# Designing a minibinder against a YCII-related domain

The target was a YCII-related domain-containing protein from Actinomycetes, and the binder was an 88-residue miniprotein.

Target sequence: MYFVATGTITHPDEIGPHMPEEIRVLDELREQGVVKEVFRLAVGSGVINILEAGSLEEARAHLGRLPFVALGFMNFEYAEVARLQPSRDR

Starting binder: MVLKKYKLTDGSPVYEIKENEEAEEARWVLITKKEVDVFPDIEEGIPIRIRRSEPESTEDVAERVREALEEVGAPEEAIEEIVEEILR

Predicted complex (target, then binder):
């Protein structure tokens, strides 16, 4: 199952010292195949994660390991998504 | 040089290294049981990562971390403090 997780940073003044650990945990989630892509908003404050997990509960549990989420500095909203098949030229 | 030390909830040290109080940019170092991550630019999110794996001694890890900190141009005073932390 695929999910789009949209993250909002709620405590931007408190995240600085936690950035190294956030990146470390995010890299673990990439290595596990859970986090497929990460985007930072080009304008504004936020992130978008593309996830693969067995359920919404699993997806929430995985991202809950991120320091920003665990410490209450960031919240994610989730949408389950599916890939659109490429159109066929016929 | 400005060197600040933070501790994460699990006790892991994090260092912020700035040229001076007015500097906007900093180098960051995270020290965990499994690795030491040296970030020349935290916004790029690409550390020099030194794994703390079983055949390597703490002294070998400390030497590699020193080399990484020298590569990113960290001041010697900051390097000495961080290396001392690893050797503890």
């Amino acid at each position: 199952m695929y999910f789009v997780a949209t993250g909002t940073i709620t405590h931007p003044d408190e995240i600085g010292p936690h950035m190294p650990e956030e990146i470390r945990v995010l890299d673990e989630l990439r290595e596990q195949g859970v986090v497929k892509e990460v985007f930072r908003l080009a304008v504004g404050s936020g992130v978008i994660n593309i996830l693969e997990a067995g359920s919404l509960e699993e997806a929430r549990a995985h991202l809950g390991r991120l320091p920003f989420v665990a410490l209450g500095f960031m919240n994610f909203e989730y949408a389950e998504v599916a890939r659109l098949q490429p159109s066929r030229d016929r | 040089m400005v060197l600040k030390k933070y501790k994460l909830t699990d006790g892991s040290p994090v260092y912020e290294i700035k040229e001076n109080e007015e500097a906007e940019e900093a180098r960051w170092v995270l020290i965990t049981k499994k690795e030491v991550d040296v970030f020349p630019d935290i916004e790029e999110g690409i550390p020099i990562r030194i794994r703390r794996s079983e055949p390597e001694s703490t002294e070998d890890v400390a030497e590699r971390v020193r080399e990484a900190l020298e590569e990113v141009g960290a001041p010697e005073e900051a390097i000495e403090e961080i290396v001392e932390e690893i050797l503890r």

The site was a helical surface with a nonpolar end and a charged end. At the nonpolar end, binder Y6, W28, F39 and I42 covered target G16, P17, M19, P20 and I23. Toward the charged end, binder L8, L30 and E35 lay against target E21 and R24, while binder R49 and R51 formed salt bridges with target D27 and E31, respectively.

All structures and effects on binding were computed, not measured. Each variant was made from the best design so far, the working design, and compared with it. Mutations always refer to the binder.

## Variant 1: T9V

T9V was predicted to be advantageous and was carried forward. This loop residue only grazed target L71, before and after. Valine replaces threonine's hydroxyl with a methyl group, which may suit a leucine neighbour. Binder D10 also lost its close approach to the like-charged target E21.

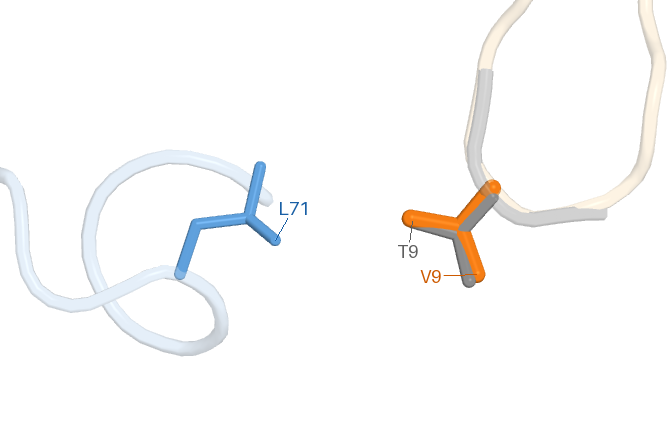
T9V beside target L71, with the old side chain in gray, the new one in orange and the target in blue. Each close-up shows one of several predicted models, with close polar atoms joined by dashes; a bond that most other predictions lack is treated as absent in the text.

## Variant 2: E35D

E35D was predicted to be strongly damaging. The shorter acid, on strand 4, kept its contact with target R24 and added a salt bridge to it, as did binder D37. However, binder R49 now lay near that same arginine. Repulsion may have offset the gains, but the contacts did not clearly explain the loss.

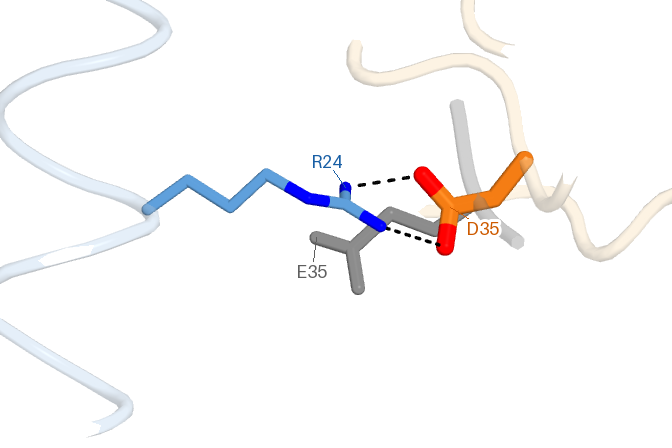
E35D beside target R24.

## Variant 3: Y6H/V9T/R27K

Together, Y6H/V9T/R27K were predicted to be damaging. Histidine on strand 1 still met target P17, though with a smaller, more polar ring than tyrosine. V9T undid the earlier favourable mutation, which could account for some of the loss. Binder position 27 had no lasting target contact either way.

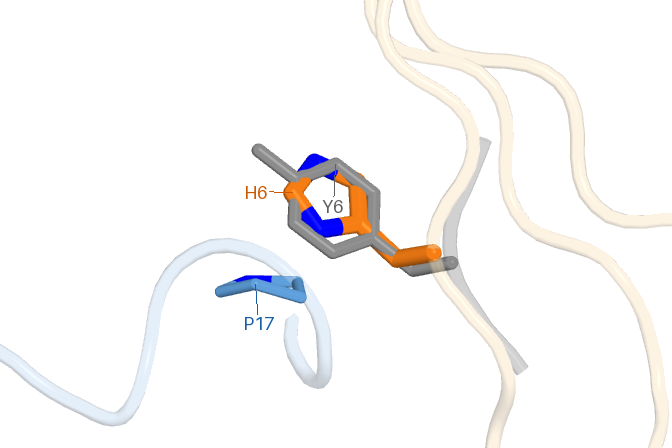
Y6H beside target P17.

## Variant 4: F39H

For F39H, the predicted effect was strongly damaging. Both rings, on strand 4, rested against target P20 and I23, and binder R49 gained a salt bridge to target E31. Histidine probably made a poorer cover than phenylalanine for these hydrocarbon side chains, which offer its nitrogens no hydrogen-bonding partner.

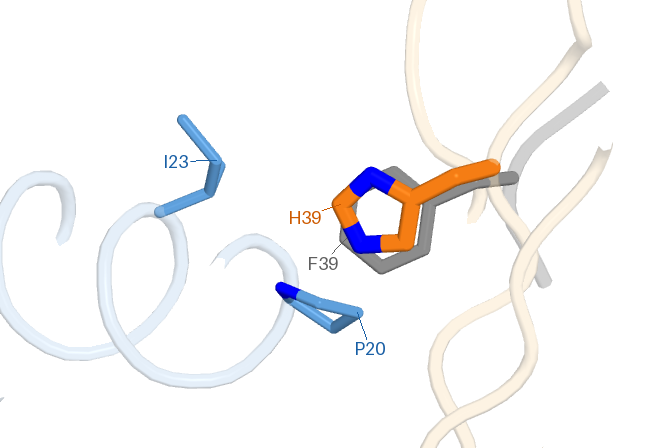
F39H beside target P20 and I23.

## Variant 5: L8A

L8A was predicted to be advantageous and joined T9V in the working design. Alanine on strand 1 still touched target E21, and binder V9 now settled against target P67 and L71. Removing bulk probably let the adjacent loop move closer. The gain came even though binder D10 again approached the like-charged target E21.

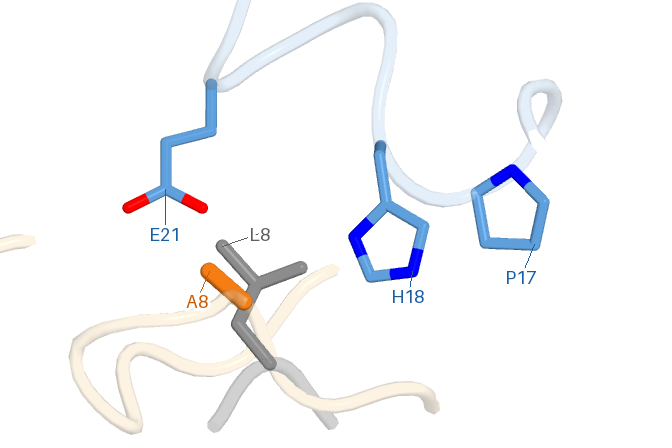
L8A with target P17, H18 and E21.

## Variant 6: R49D

The charge reversal R49D was predicted to be strongly damaging, and the complex could no longer be modelled reliably. Arginine on strand 5 had formed a salt bridge with target D27. Aspartate would both remove that attraction and bring a negative charge toward an acidic residue.

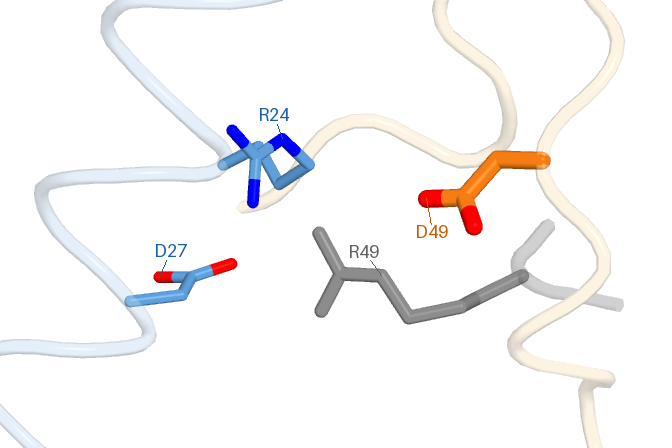
R49D laid onto the earlier design's pose, with target R24 and D27.

## Variant 7: L30R/F39Y/I42M

L30R/F39Y/I42M was predicted to be strongly damaging, leaving no trustworthy binding arrangement. All the original residues had touched target P20, with binder L30 also reaching target E21 and R24. Arginine would add positive charge near target R24, tyrosine a hydroxyl to a nonpolar patch, and methionine flexibility in place of a branched shape. Their effects could not be separated.

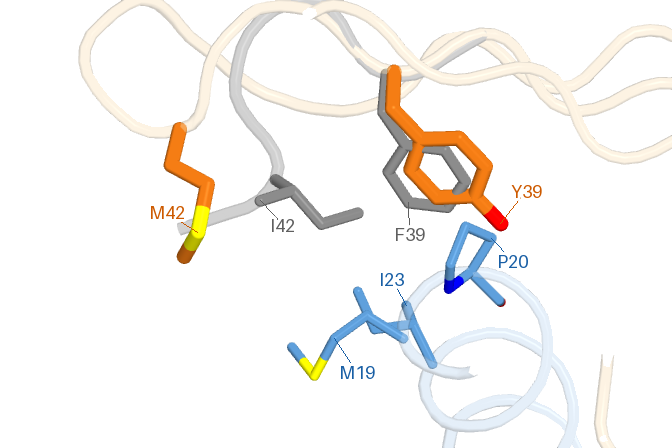
I42M and F39Y laid onto the earlier design's pose, with target M19, P20 and I23.

## Variant 8: Y6F/W28E/E35Q

Combining Y6F/W28E/E35Q was also predicted to be strongly damaging, and the binder's placement became uncertain. W28, on strand 3, had covered target G16, P17 and P20, a surface poorly suited to a charged glutamate. That mutation was a plausible cause, but the variant also removed a hydroxyl near target P17 and a negative charge beside target R24.

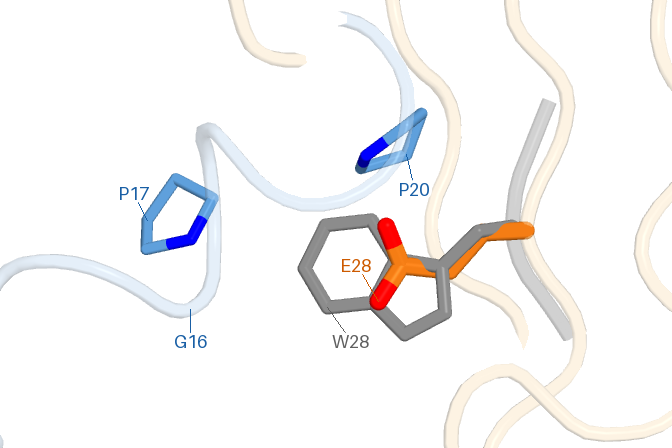
W28E with target G16, P17 and P20.

## Variant 9: A8Q/V14L/F39Y

The prediction for A8Q/V14L/F39Y was strongly damaging, with no dependable model of the complex. Each mutation enlarged a side chain facing the target: binder A8 had met target E21, binder V14 on strand 2 had brushed target P17 and P20, and binder F39 had covered target P20 and I23. Crowding was one possible explanation.

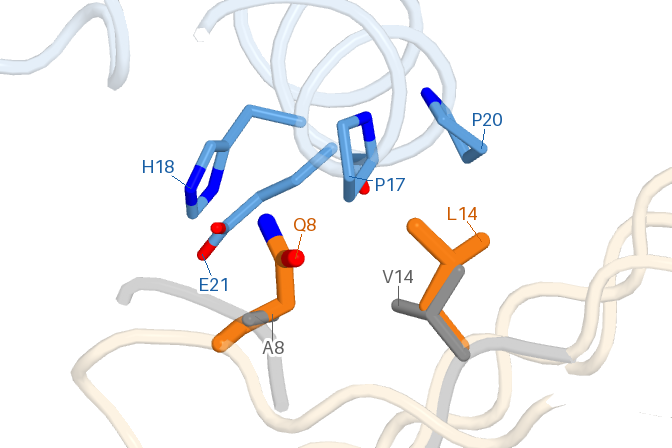
A8Q and V14L laid onto the earlier design's pose, with target P17, H18, P20 and E21.

## Variant 10: D37E

Although chemically conservative, D37E was predicted to be strongly damaging. Aspartate on strand 4 had only skimmed target R24. Glutamate lay against it, while binder E35 lost its own contact there. The longer side chain may have displaced its neighbour, exchanging one interaction for a less useful one.

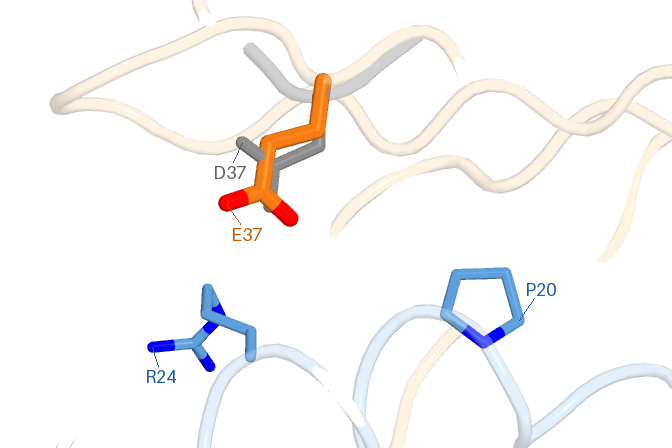
D37E with target P20 and R24.

## Variant 11: A8Q

On its own, A8Q was predicted to be strongly damaging, and no reliable pose emerged. It was therefore enough to produce a loss like that of variant 9. With alanine favoured over both leucine and glutamine, the space beside target E21 appeared to suit a small residue. Glutamine's polar amide may have been a further burden.

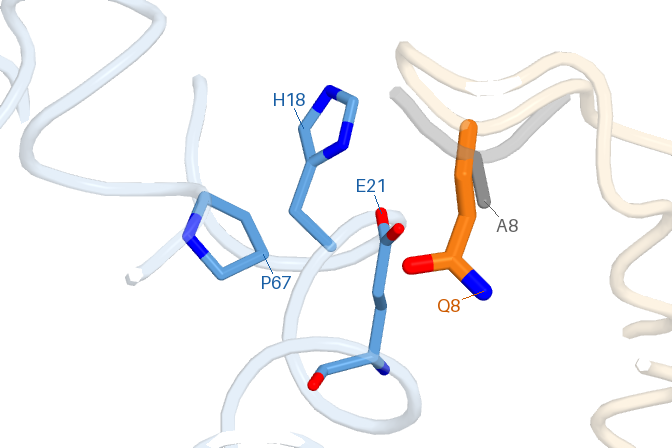
A8Q laid onto the earlier design's pose, with target H18, E21 and P67.

## Variant 12: W28L

W28L was predicted to be strongly damaging, and the binder could not be placed with confidence. Leucine is hydrophobic but lacks the broad face that tryptophan had laid across target G16, P17 and P20. Proline rings stack well against aromatic rings, and glycine allows a close approach, so shape probably mattered as well as hydrophobicity.

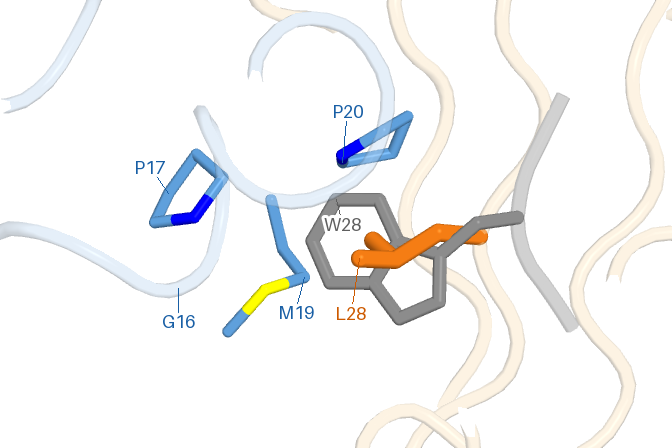
W28L with target G16, P17, M19 and P20.

## Variant 13: R49A

Trimming the side chain with R49A was predicted to be strongly damaging. Alanine lost the salt bridge to target D27 and made no persistent contact. A new bridge from binder D37 to target R24 did not compensate. Since alanine adds no repulsion, this suggested that the arginine itself was useful in this design.

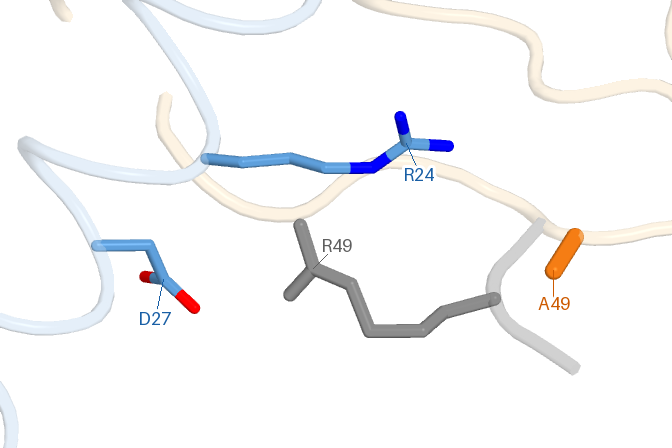
R49A with target R24 and D27.

## Variant 14: G45A

G45A was predicted to be tolerated, with essentially no change, and was not kept. The added methyl group turned a glancing loop contact with target I23 into a fuller one. Any benefit may have been cancelled by the loss of glycine's backbone freedom.

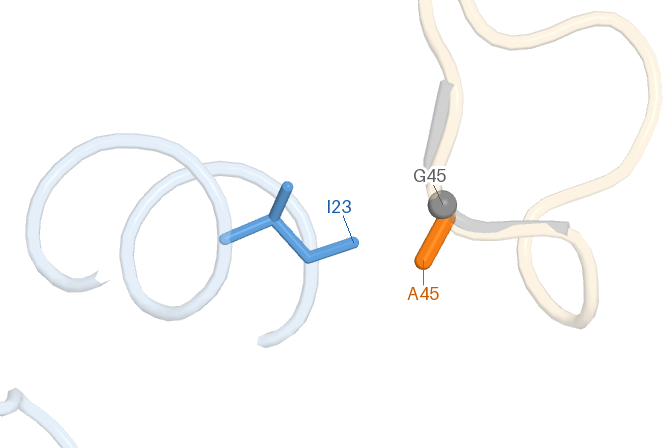
G45A beside target I23.

## Variant 15: L30P

L30P was predicted to be strongly damaging and gave no credible pose. Leucine on strand 3 had spanned target P20, E21 and R24. Proline has less reach and lacks the backbone NH that pairs strands, so it may have disturbed the binder's sheet as well as the interface.

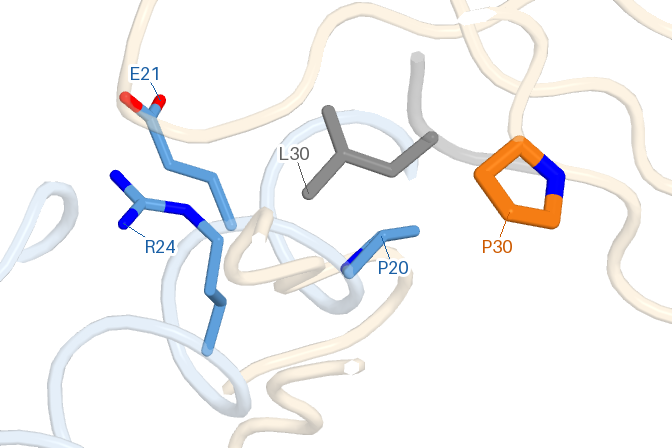
L30P laid onto the earlier design's pose, with target P20, E21 and R24.

## Variant 16: R27I/E35D/P55F

R27I/E35D/P55F was predicted to be advantageous, and all three mutations entered the working design. Binder D35 and D37 formed salt bridges to target R24, and binder T32 came into contact with it, although binder R49 also lay near its positive charge. Binder positions 27 (strand 3) and 55 (a loop) had no lasting target contact before or after.

E35D had produced the same salt bridges in variant 2 with the opposite outcome, so these bridges did not explain the gain by themselves. The difference may have come from R27I, P55F or the L8A acquired in between.

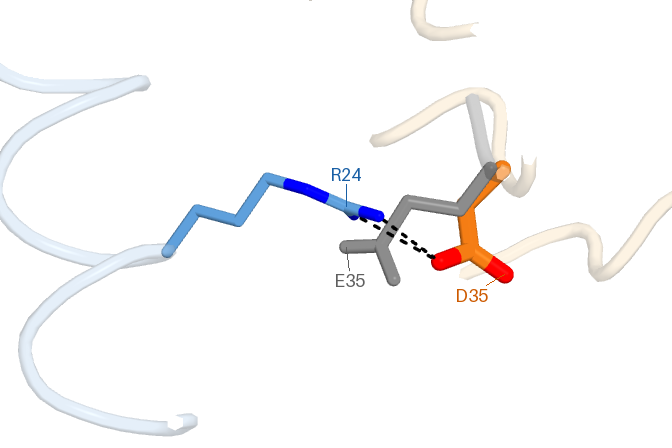
E35D beside target R24.

## Variant 17: L30F/F39Y/E43A

The predicted effect of L30F/F39Y/E43A was strongly damaging, and the binder adopted a different pose. Binder position 30 shifted from target P20 and R24 to target M19, P20 and I23. Binder Y39 kept target I23 but lost P20. Binder position 43, a loop residue formerly grazing target R40, made a backbone hydrogen bond to target R30. The larger side chains may have forced this shift, though no mutation was isolated.

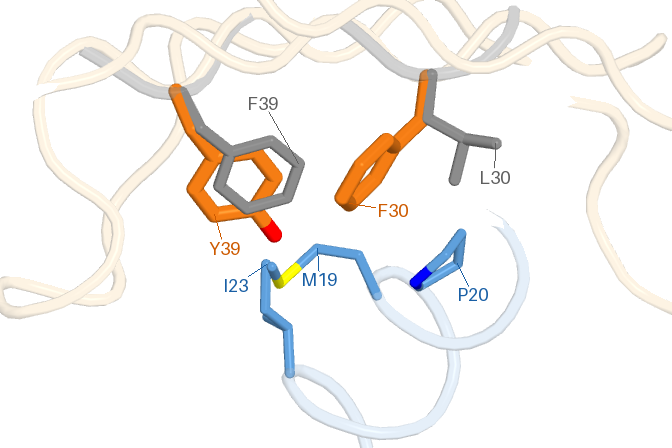
L30F and F39Y with target M19, P20 and I23, the old binder laid onto the new pose.

## Variant 18: V9K/K34Q/G45F

V9K/K34Q/G45F was predicted to be strongly damaging, with no convincing placement on the target. Binder V9 had nestled against target E21, P67 and L71 and made a backbone hydrogen bond to target E21. A long, charged lysine would probably fit there poorly. Binder K34 and G45 had only brushed target R24 and I23, respectively, but a bulky phenylalanine at 45 could also have contributed.

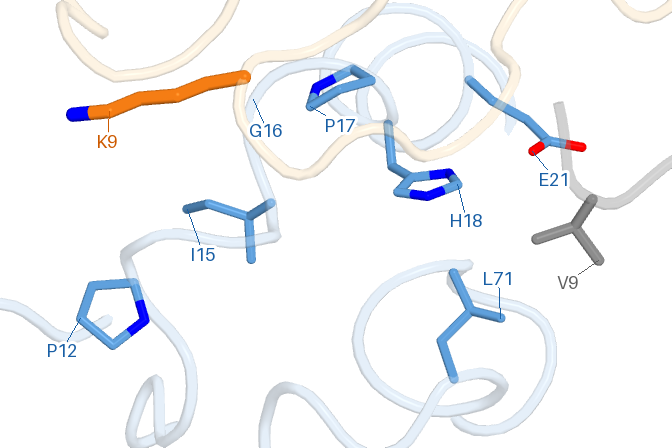
V9K laid onto the earlier design's pose, with nearby target residues including P17, H18, E21 and L71.

## Variant 19: I42V

I42V, which removed a single carbon, was predicted to be strongly damaging. Isoleucine had reached from its loop to target M19, P20 and I23, whereas valine kept no stable contact. The extra length was probably needed to engage this nonpolar patch.

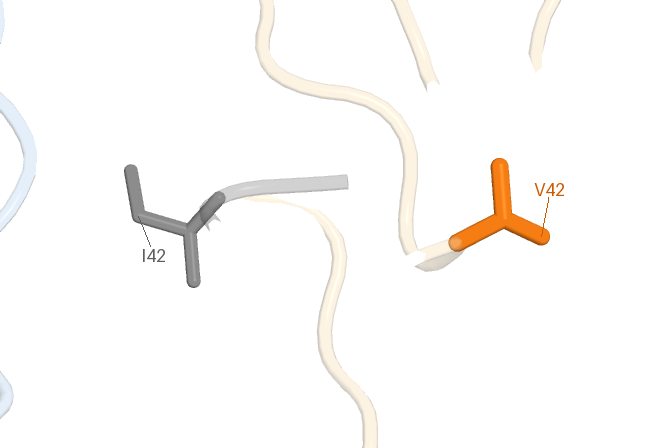
I42V, with the old binder laid onto the new pose and no target residue close enough to draw.

## What the target favoured in a binder

The best design was variant 16, which carried L8A/T9V/R27I/E35D/P55F. It was predicted to be far better than the start, and its interface was modelled with confidence.

Final binder: MVLKKYKAVDGSPVYEIKENEEAEEAIWVLITKKDVDVFPDIEEGIPIRIRRSEFESTEDVAERVREALEEVGAPEEAIEEIVEEILR

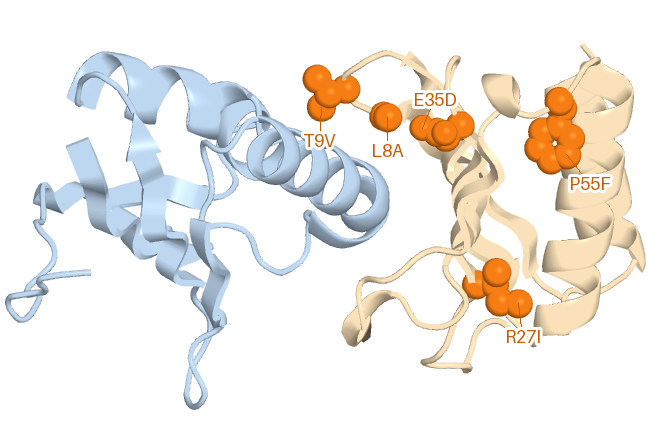
The final complex, with the target in pale blue, the binder in pale orange and side chains that differ from the start as orange spheres.

The predictions favoured close nonpolar coverage around target P20. Binder W28 supplied a broad aromatic face over target G16, P17 and P20, with binder Y6 alongside. Binder F39, I42 and L30 completed the cover with a nonpolar ring and branched hydrocarbon chains. Near target E21, the preference was for a small residue at binder position 8 and valine at 9, a pairing that brought the loop against target P67 and L71. Binder V9 and D10 both made backbone hydrogen bonds to target E21.

The charged end depended more on context. In the final model, target R24 received salt bridges from binder D35 and D37 and a hydrogen bond from binder T32, yet D35 was favoured only in combination with other mutations. Arginine was preferred at binder position 49 when tested, although its bridge to target D27 was not evident in the final model.

The predictions argued against shrinking binder W28 or I42, putting histidine at 39 or proline at 30, enlarging A8, and lengthening D37. They also cautioned against trusting new contacts alone, since several variants gained a salt bridge and still fared much worse.